# Fitting a nanobody to a TY-Chap domain

This site on the TY-Chap N-terminal domain-containing protein from Actinomycetes posed a problem of mixed chemistry. Aromatic and aliphatic side chains lay among loops rich in charged residues, so a binder had to cover greasy surface without burying polar groups unpartnered. All structures and binding outcomes here were computed by a model, and none was measured.

Target sequence: MDWEHFITALAEELAKLPAGALVVISEPGEGKQSRYVQFAQSSGELVGYVVYNGFLDERVRATPRGEEAIMDAGWNPPRGPHDNWWQSLGWPATSKQYRDLARAIVIALRDGYGIDDISHWRYQAWNERSGEPIELRGLGLRPR

Starting nanobody: EVQLVESGGGLVQAGGSLRLSCVASGIKGPRLTMAWYRQPPGNERDWVATIAPFSTAYADSVKGRFTVSRDNAKNTLYLQMNSLEPEDTATYYCWDVHAKIWGQGTLVTVSS

Co-folded model of the target and the binder:
């Protein structure tokens, strides 16, 4: 799966998230080796997150130059100790806004973390109120 | 609406152990990132531990003694506190990082 196809797929899935949706897209492993991105859809906004080095083993951390790329893509630094990079869209958002956020995710992964391929990454998505899973069928990744 | 309620605080002798719980109500699914903070008497709240989906992080003062965990089926966050010292005396709060919601706190008193 190339990055442009992933941007399109992610943007389309984000646009369909209901209020209360929580999403994690991550490497298949466990612990501090697993890099990830997250989304939380409230009634007023969609917040995206990119994992911060404080949660990661040194071997998989973004370099200082990688962190610059994350920041330049519009990601705000963590608000407190061991929180994640974040940015948000007001909800509802335009198709362009969803695509821009998805592109910012790809910049963080590809240019921030030096990740070349996420085809083996997995997702979990659910509604926080009902607890029911959400299927991201168009994402092109397997659920965990 | 989401509410966080801590429990498990109490009086314990130095060297002892306690397990704190934080139950999230008004939701059924797991949370993304949760944290424990503590407020010693007369001081500001200090970060203790954070649990993210696949990892944990700890303040240096509690590493090796405290363990944060969670049970997603019960929507409950835990803090296992071992080898307690008088300096651990504080009101302990759980915090939902994304929802920006604090619990009301549970008091831990460690006697010498």
């Amino acid at each position: 799966m190339d990055w442009e196809h992933f941007i399109t797929a992610l943007a389309e899935e984000l646009a369909k998230l209901p209020a209360g949706a929580l999403v994690v897209i991550s490497e298949p492993g466990e612990g501090k080796q697993s890099r990830y991105v997250q989304f939380a859809q409230s009634s007023g906004e969609l917040v995206g997150y990119v994992v911060y080095n404080g949660f990661l083993d040194e071997r998989v951390r973004a370099t200082p130059r990688g962190e610059e790329a994350i920041m330049d893509a519009g990601w705000n630094p963590p608000r407190g100790p061991h929180d994640n990079w974040w940015q948000s869209l007001g909800w509802p958002a335009t198709s362009k806004q969803y695509r821009d956020l998805a592109r910012a995710i790809v910049i963080a992964l590809r240019d921030g973390y030096g990740i070349d391929d996420i085809s083996h990454w997995r997702y979990q998505a659910w509604n926080e109120r009902s607890g029911e899973p959400i299927e991201l069928r168009g994402l092109g990744l397997r659920p965990r | 609406e989401v509410q966080l309620v801590e429990s498990g605080g109490g009086l314990v002798q130095a060297g002892g152990s306690l397990r704190l719980s934080c139950v999230a109500s008004g939701i059924k699914g797991p949370r993304l990132t949760m944290a424990w903070y503590r407020q010693p008497p007369g001081n500001e709240r200090d970060w203790v531990a954070t649990i993210a989906p696949f990892s944990t992080a700890y303040a240096d003062s509690v590493k090796g003694r405290f363990t944060v965990s969670r049970d997603n089926a019960k929507n409950t966050l835990y803090l296992q506190m071992n080898s307690l010292e008088p300096e651990d005396t504080a009101t302990y709060y759980c915090w939902d990082v994304h929802a920006k919601i604090w619990g009301q706190g549970t008091l831990v008193t460690v006697s010498s």

Numbering runs sequentially along each chain, without an antibody scheme. Each mutant was compared with the baseline, meaning the best design up to that point.

## CDR2 and CDR3

The first swap was A to L at position 57 in CDR2, where alanine had only grazed target G54. The predicted strength of binding grew, and this mutant became the baseline. Leucine rested against target G54 and F55, probably because its longer hydrocarbon chain could reach that helical patch.

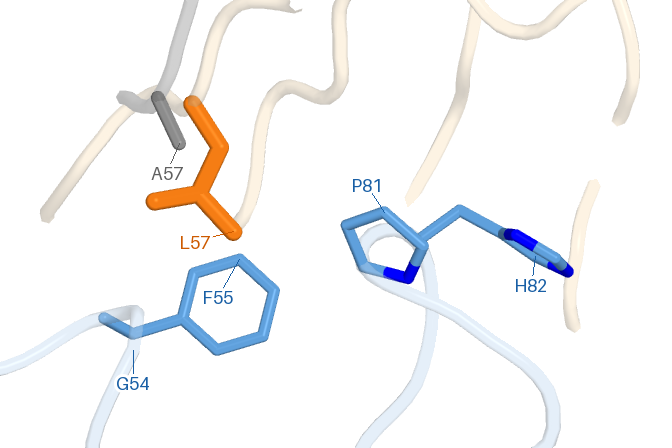
A to L at position 57, with the old side chain gray, the new one orange, and target G54, F55, P81 and H82 blue. The close-ups each come from a single predicted structure, whose polar contacts are dashed; the description keeps to bonds found in a majority of the models.

Two CDR3 swaps came together: A to L at position 99 and K to R at position 100. Alanine had lacked a steady contact, while lysine sat near the likewise positive target R79. The modelled hold tightened, and both were kept. L99 brushed target E128, and R100 lay against target R79 despite their shared charge. Added surface contact may have helped, but neither swap could be credited alone.

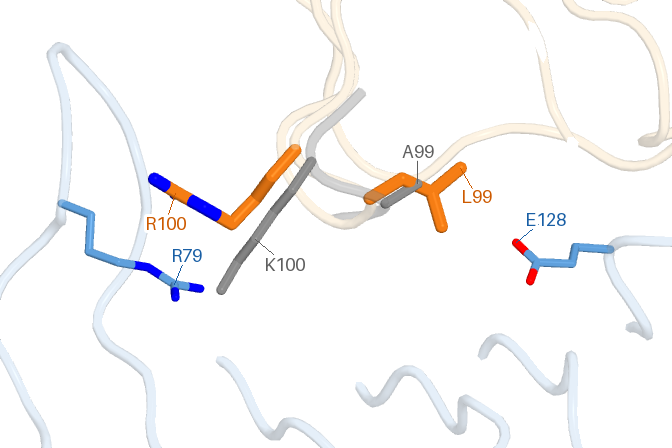
A to L at position 99 and K to R at position 100, with target R79 and E128.

Next came T to E at position 56 in CDR2, where threonine had skimmed target K32. The prediction placed it level with the baseline, which stayed. Glutamate also only skimmed that lysine, so the opposite charges formed no salt bridge.

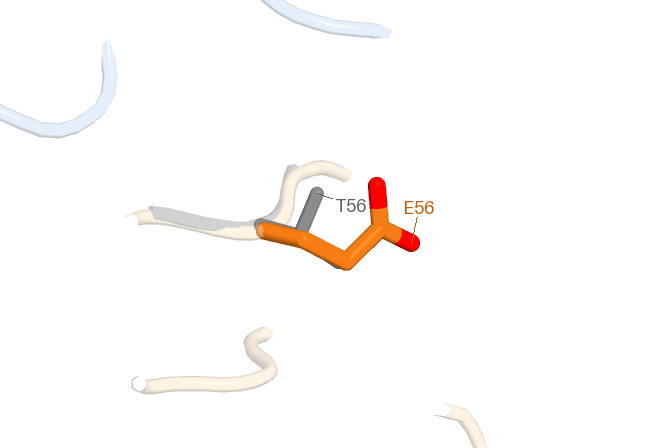
T to E at position 56.

The swap of A to L at position 52 replaced a CDR2 methyl group nestled against target F55. Predicted affinity turned out far lower, and alanine stayed. The mutant could not be placed reliably on the target, leaving its contacts unknown. Most likely the space was too tight for leucine.

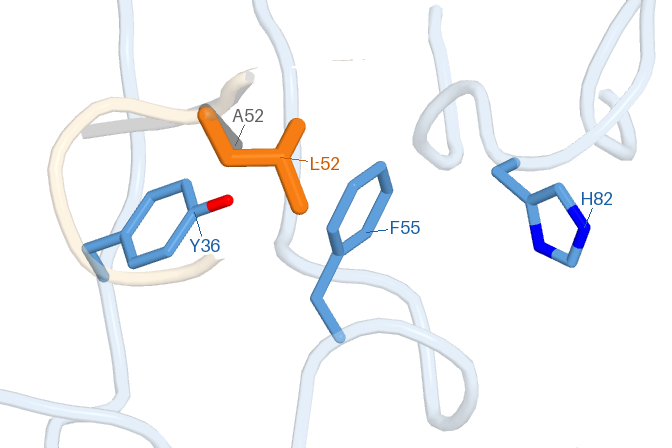
A to L at position 52, overlaid on the earlier design's pose, with target Y36, F55 and H82.

## CDR1 and the target's charged loop

In CDR1, K to R at position 28 changed a residue that touched target S130 and shared a backbone hydrogen bond with target E128. The target was expected to be bound about as well as before, so lysine stayed. Arginine kept those contacts and added packing and a backbone bond with target R129. Backbone pairing is available to either residue, which may explain the tie.

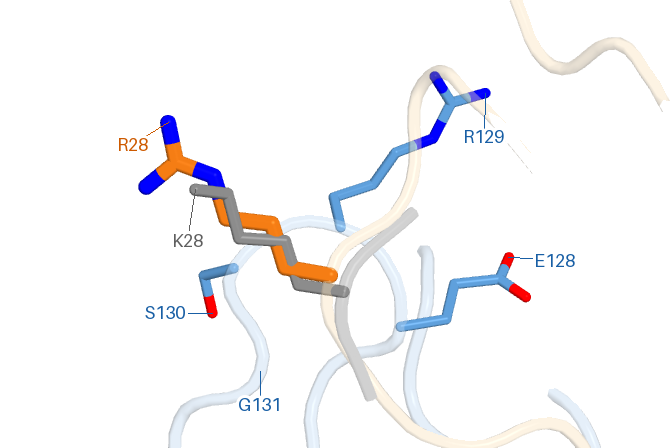
K to R at position 28, with target E128, R129, S130 and G131.

Next door, G to R at position 29 replaced a glycine in light contact with target W126 and G131. Beside the baseline, this mutant was predicted to bind far worse, and it was dropped. Arginine merely brushed target W126. Its length or charge may have unsettled the loop, but the contacts did not explain so large a loss.

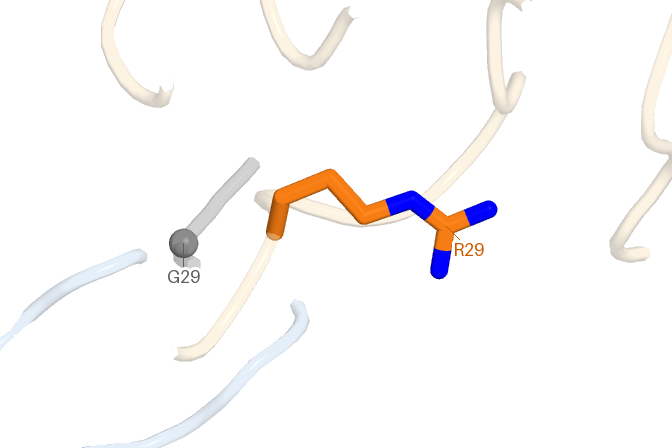
G to R at position 29, with the old binder overlaid on the new pose.

The swap of G to W at position 26 altered a CDR1 residue with no steady target partner. Computed binding strength persisted, and the baseline stood. Tryptophan only grazed target R129, probably burying too little of its ring to matter, although binder K28 and G29 gained backbone bonds.

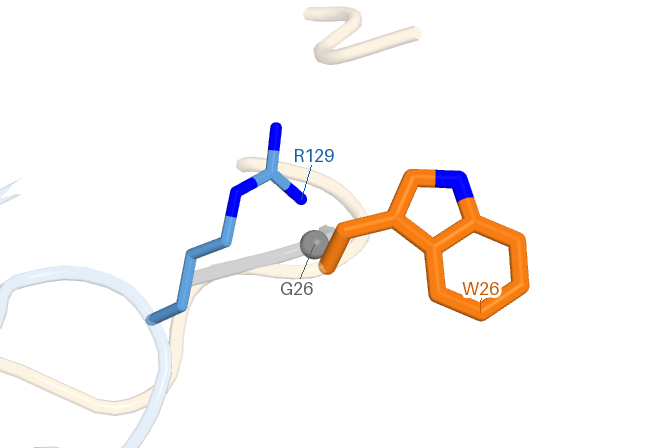
G to W at position 26, with target R129.

## Around target F55 and H82

The swap of L to A at position 57 undid the first change, removing a leucine that by then touched target G54, F55 and H82. The modelled hold loosened, so leucine stayed. Alanine retained only the H82 contact, supporting the idea that reaching the helical patch mattered.

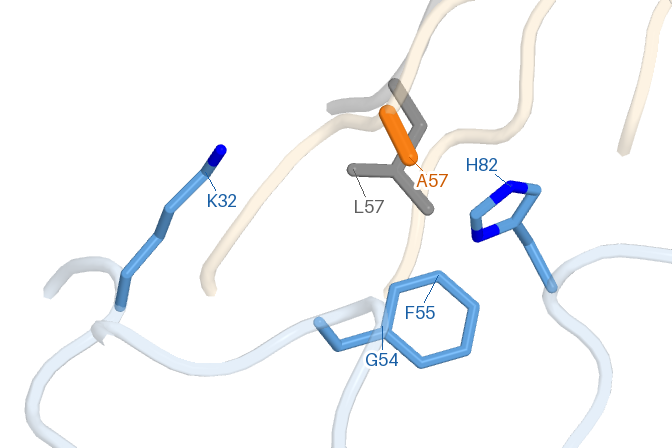
L to A at position 57, with target K32, G54, F55 and H82.

In CDR1, T to N at position 33 replaced a threonine that scarcely reached target Q38. The prediction put this mutant above the baseline, and it was carried forward. Asparagine hydrogen-bonded to target Q38 and the backbone of target H82. Its amide, both donor and acceptor, probably suited these polar partners better than a short hydroxyl side chain. Elsewhere, binder T50 gained a bond to the backbone of target P81 and binder W95 met target H82, while binder V97 lost contact with target D83.

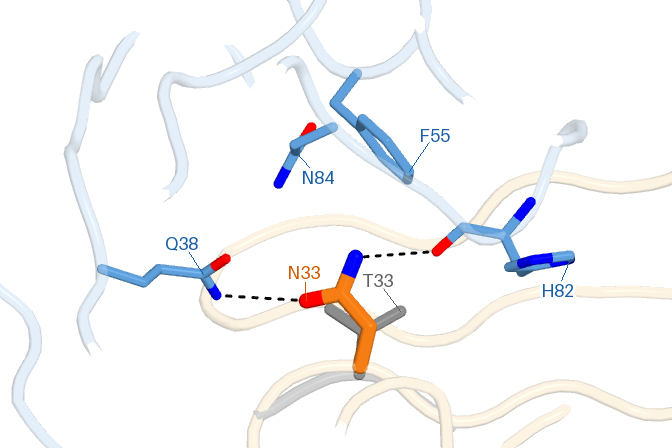
T to N at position 33, with target Q38, F55, H82 and N84.

Then came L to I at position 57, where leucine lay against target G54 and F55. Predicted affinity was essentially unchanged, and leucine remained. Isoleucine kept the F55 contact, suggesting that covering this ring mattered more than where the chain branched.

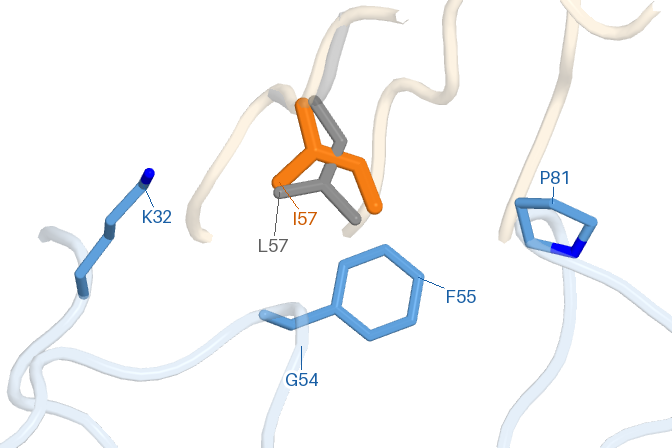
L to I at position 57, with target K32, G54, F55 and P81.

## The surface around target Y36

One mutant combined G to Y at position 26 with F to S at position 54. Glycine had no steady partner, whereas the CDR2 phenylalanine touched target S26, E30, G31, S34, Y36 and R144. The target was expected to be bound less well, and neither swap was kept. Tyrosine brushed target R129, and serine touched only target G31, hydrogen-bonding to its backbone. Binder P53 lost its contact with target Y36, and binder S55 its bond to target F55. Losing the phenyl ring was the likelier cause, though the paired swaps left that unproven.

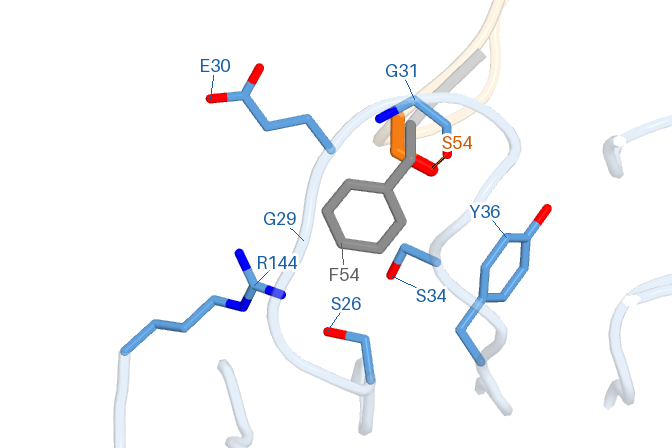
F to S at position 54, with target residues including S26, G31, Y36 and R144.

The single swap of F to D at position 54 removed the same broadly contacting ring. Relative to the baseline, the mutant was predicted to bind worse, and it was set aside. Aspartate formed a salt bridge with target R144 and a backbone bond with target G31. However, binder P53 and S55 lost the same contacts again, and binder N33 lost its bond to target Q38. A charge pair apparently could not replace the ring's packing.

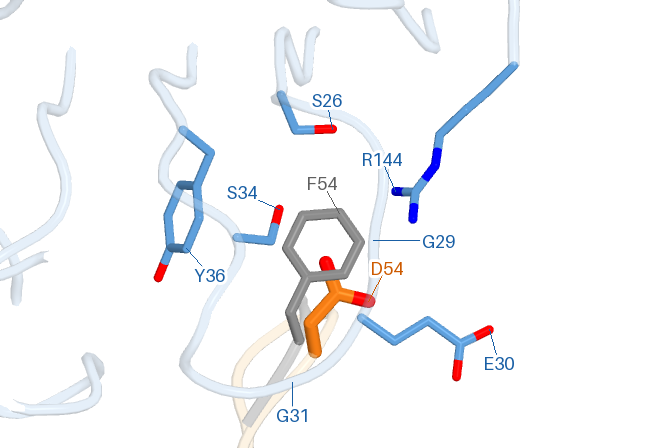
F to D at position 54, with target residues including S26, G31, Y36 and R144.

## CDR1 along target W126 to G131

The swap of K to Y at position 28 revisited the lysine that touched target S130 and paired with the backbone of target E128. Predicted binding strength held steady, so lysine stayed. Tyrosine preserved both contacts and also leaned on target R129, again suggesting that the backbone did the work.

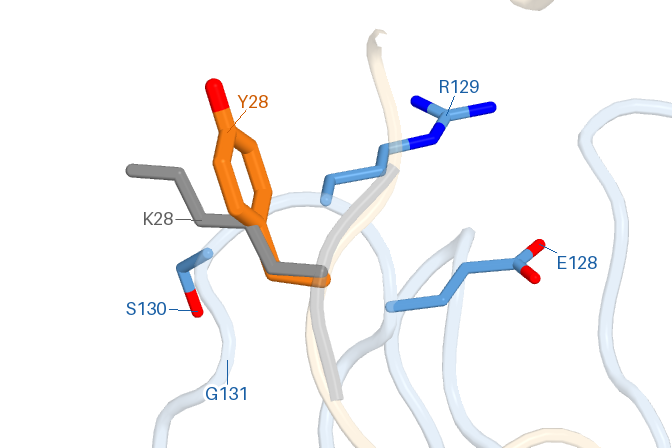
K to Y at position 28, with target E128, R129, S130 and G131.

With G to L at position 29, the glycine skimming target W126 and G131 was replaced again. The modelled hold was neither tighter nor looser, and glycine remained. Leucine found no steady partner, though nearby binder residues gained contacts. Glycine was thus apparently dispensable, and arginine's penalty probably reflected something beyond simply adding a side chain.

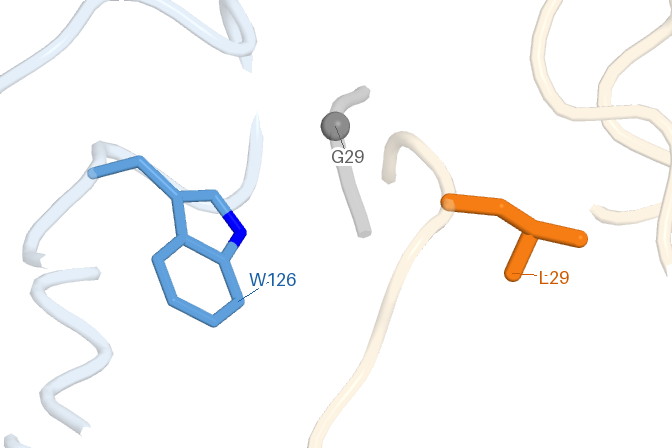
G to L at position 29, with target W126.

The swap of G to E at position 26 put an acid where glycine had made no lasting contact. Computed affinity came out about the same, and the baseline stood. Glutamate formed a salt bridge with target R129, but such pairs often gain little where water competes, which may have applied here.

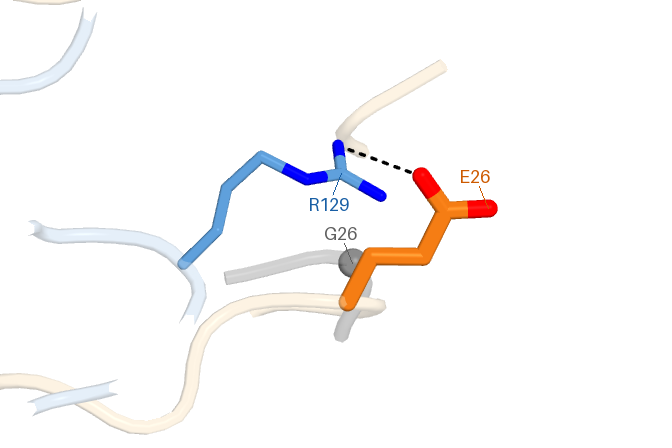
G to E at position 26, with target R129.

## The whole interface

The best design carried T to N at position 33, A to L at positions 57 and 99, and K to R at position 100. It was predicted to bind far better than the starting nanobody, with a confidently modelled interface.

Final sequence: EVQLVESGGGLVQAGGSLRLSCVASGIKGPRLNMAWYRQPPGNERDWVATIAPFSTLYADSVKGRFTVSRDNAKNTLYLQMNSLEPEDTATYYCWDVHLRIWGQGTLVTVSS

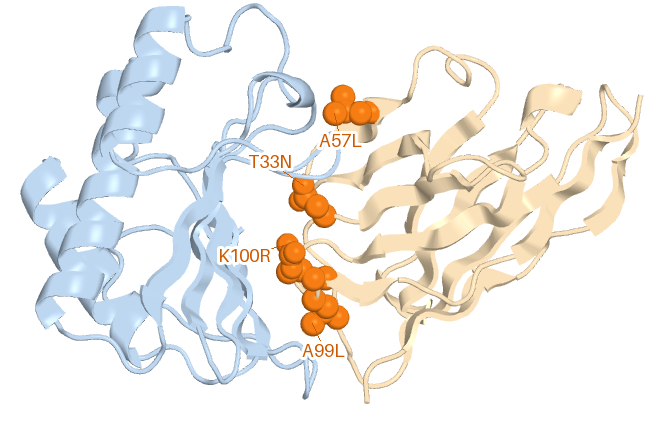
The final complex, with the target pale blue, the binder pale orange and the changed side chains as orange spheres.

The predictions favored a binder with a closely fitted CDR2: a small residue at 52 against target F55, phenylalanine at 54 beside target Y36, and leucine or isoleucine at 57 reaching target F55. They also favored asparagine at 33, bridging target Q38 and H82, and supported binder L99 and R100 as a pair. CDR1 followed target W126 and E128 partly through backbone bonds, and new side chains at binder positions 26 and 28 brought no predicted gain. The choices to avoid were leucine-sized bulk at 52, small polar or acidic residues at 54, alanine at 57 and arginine at 29.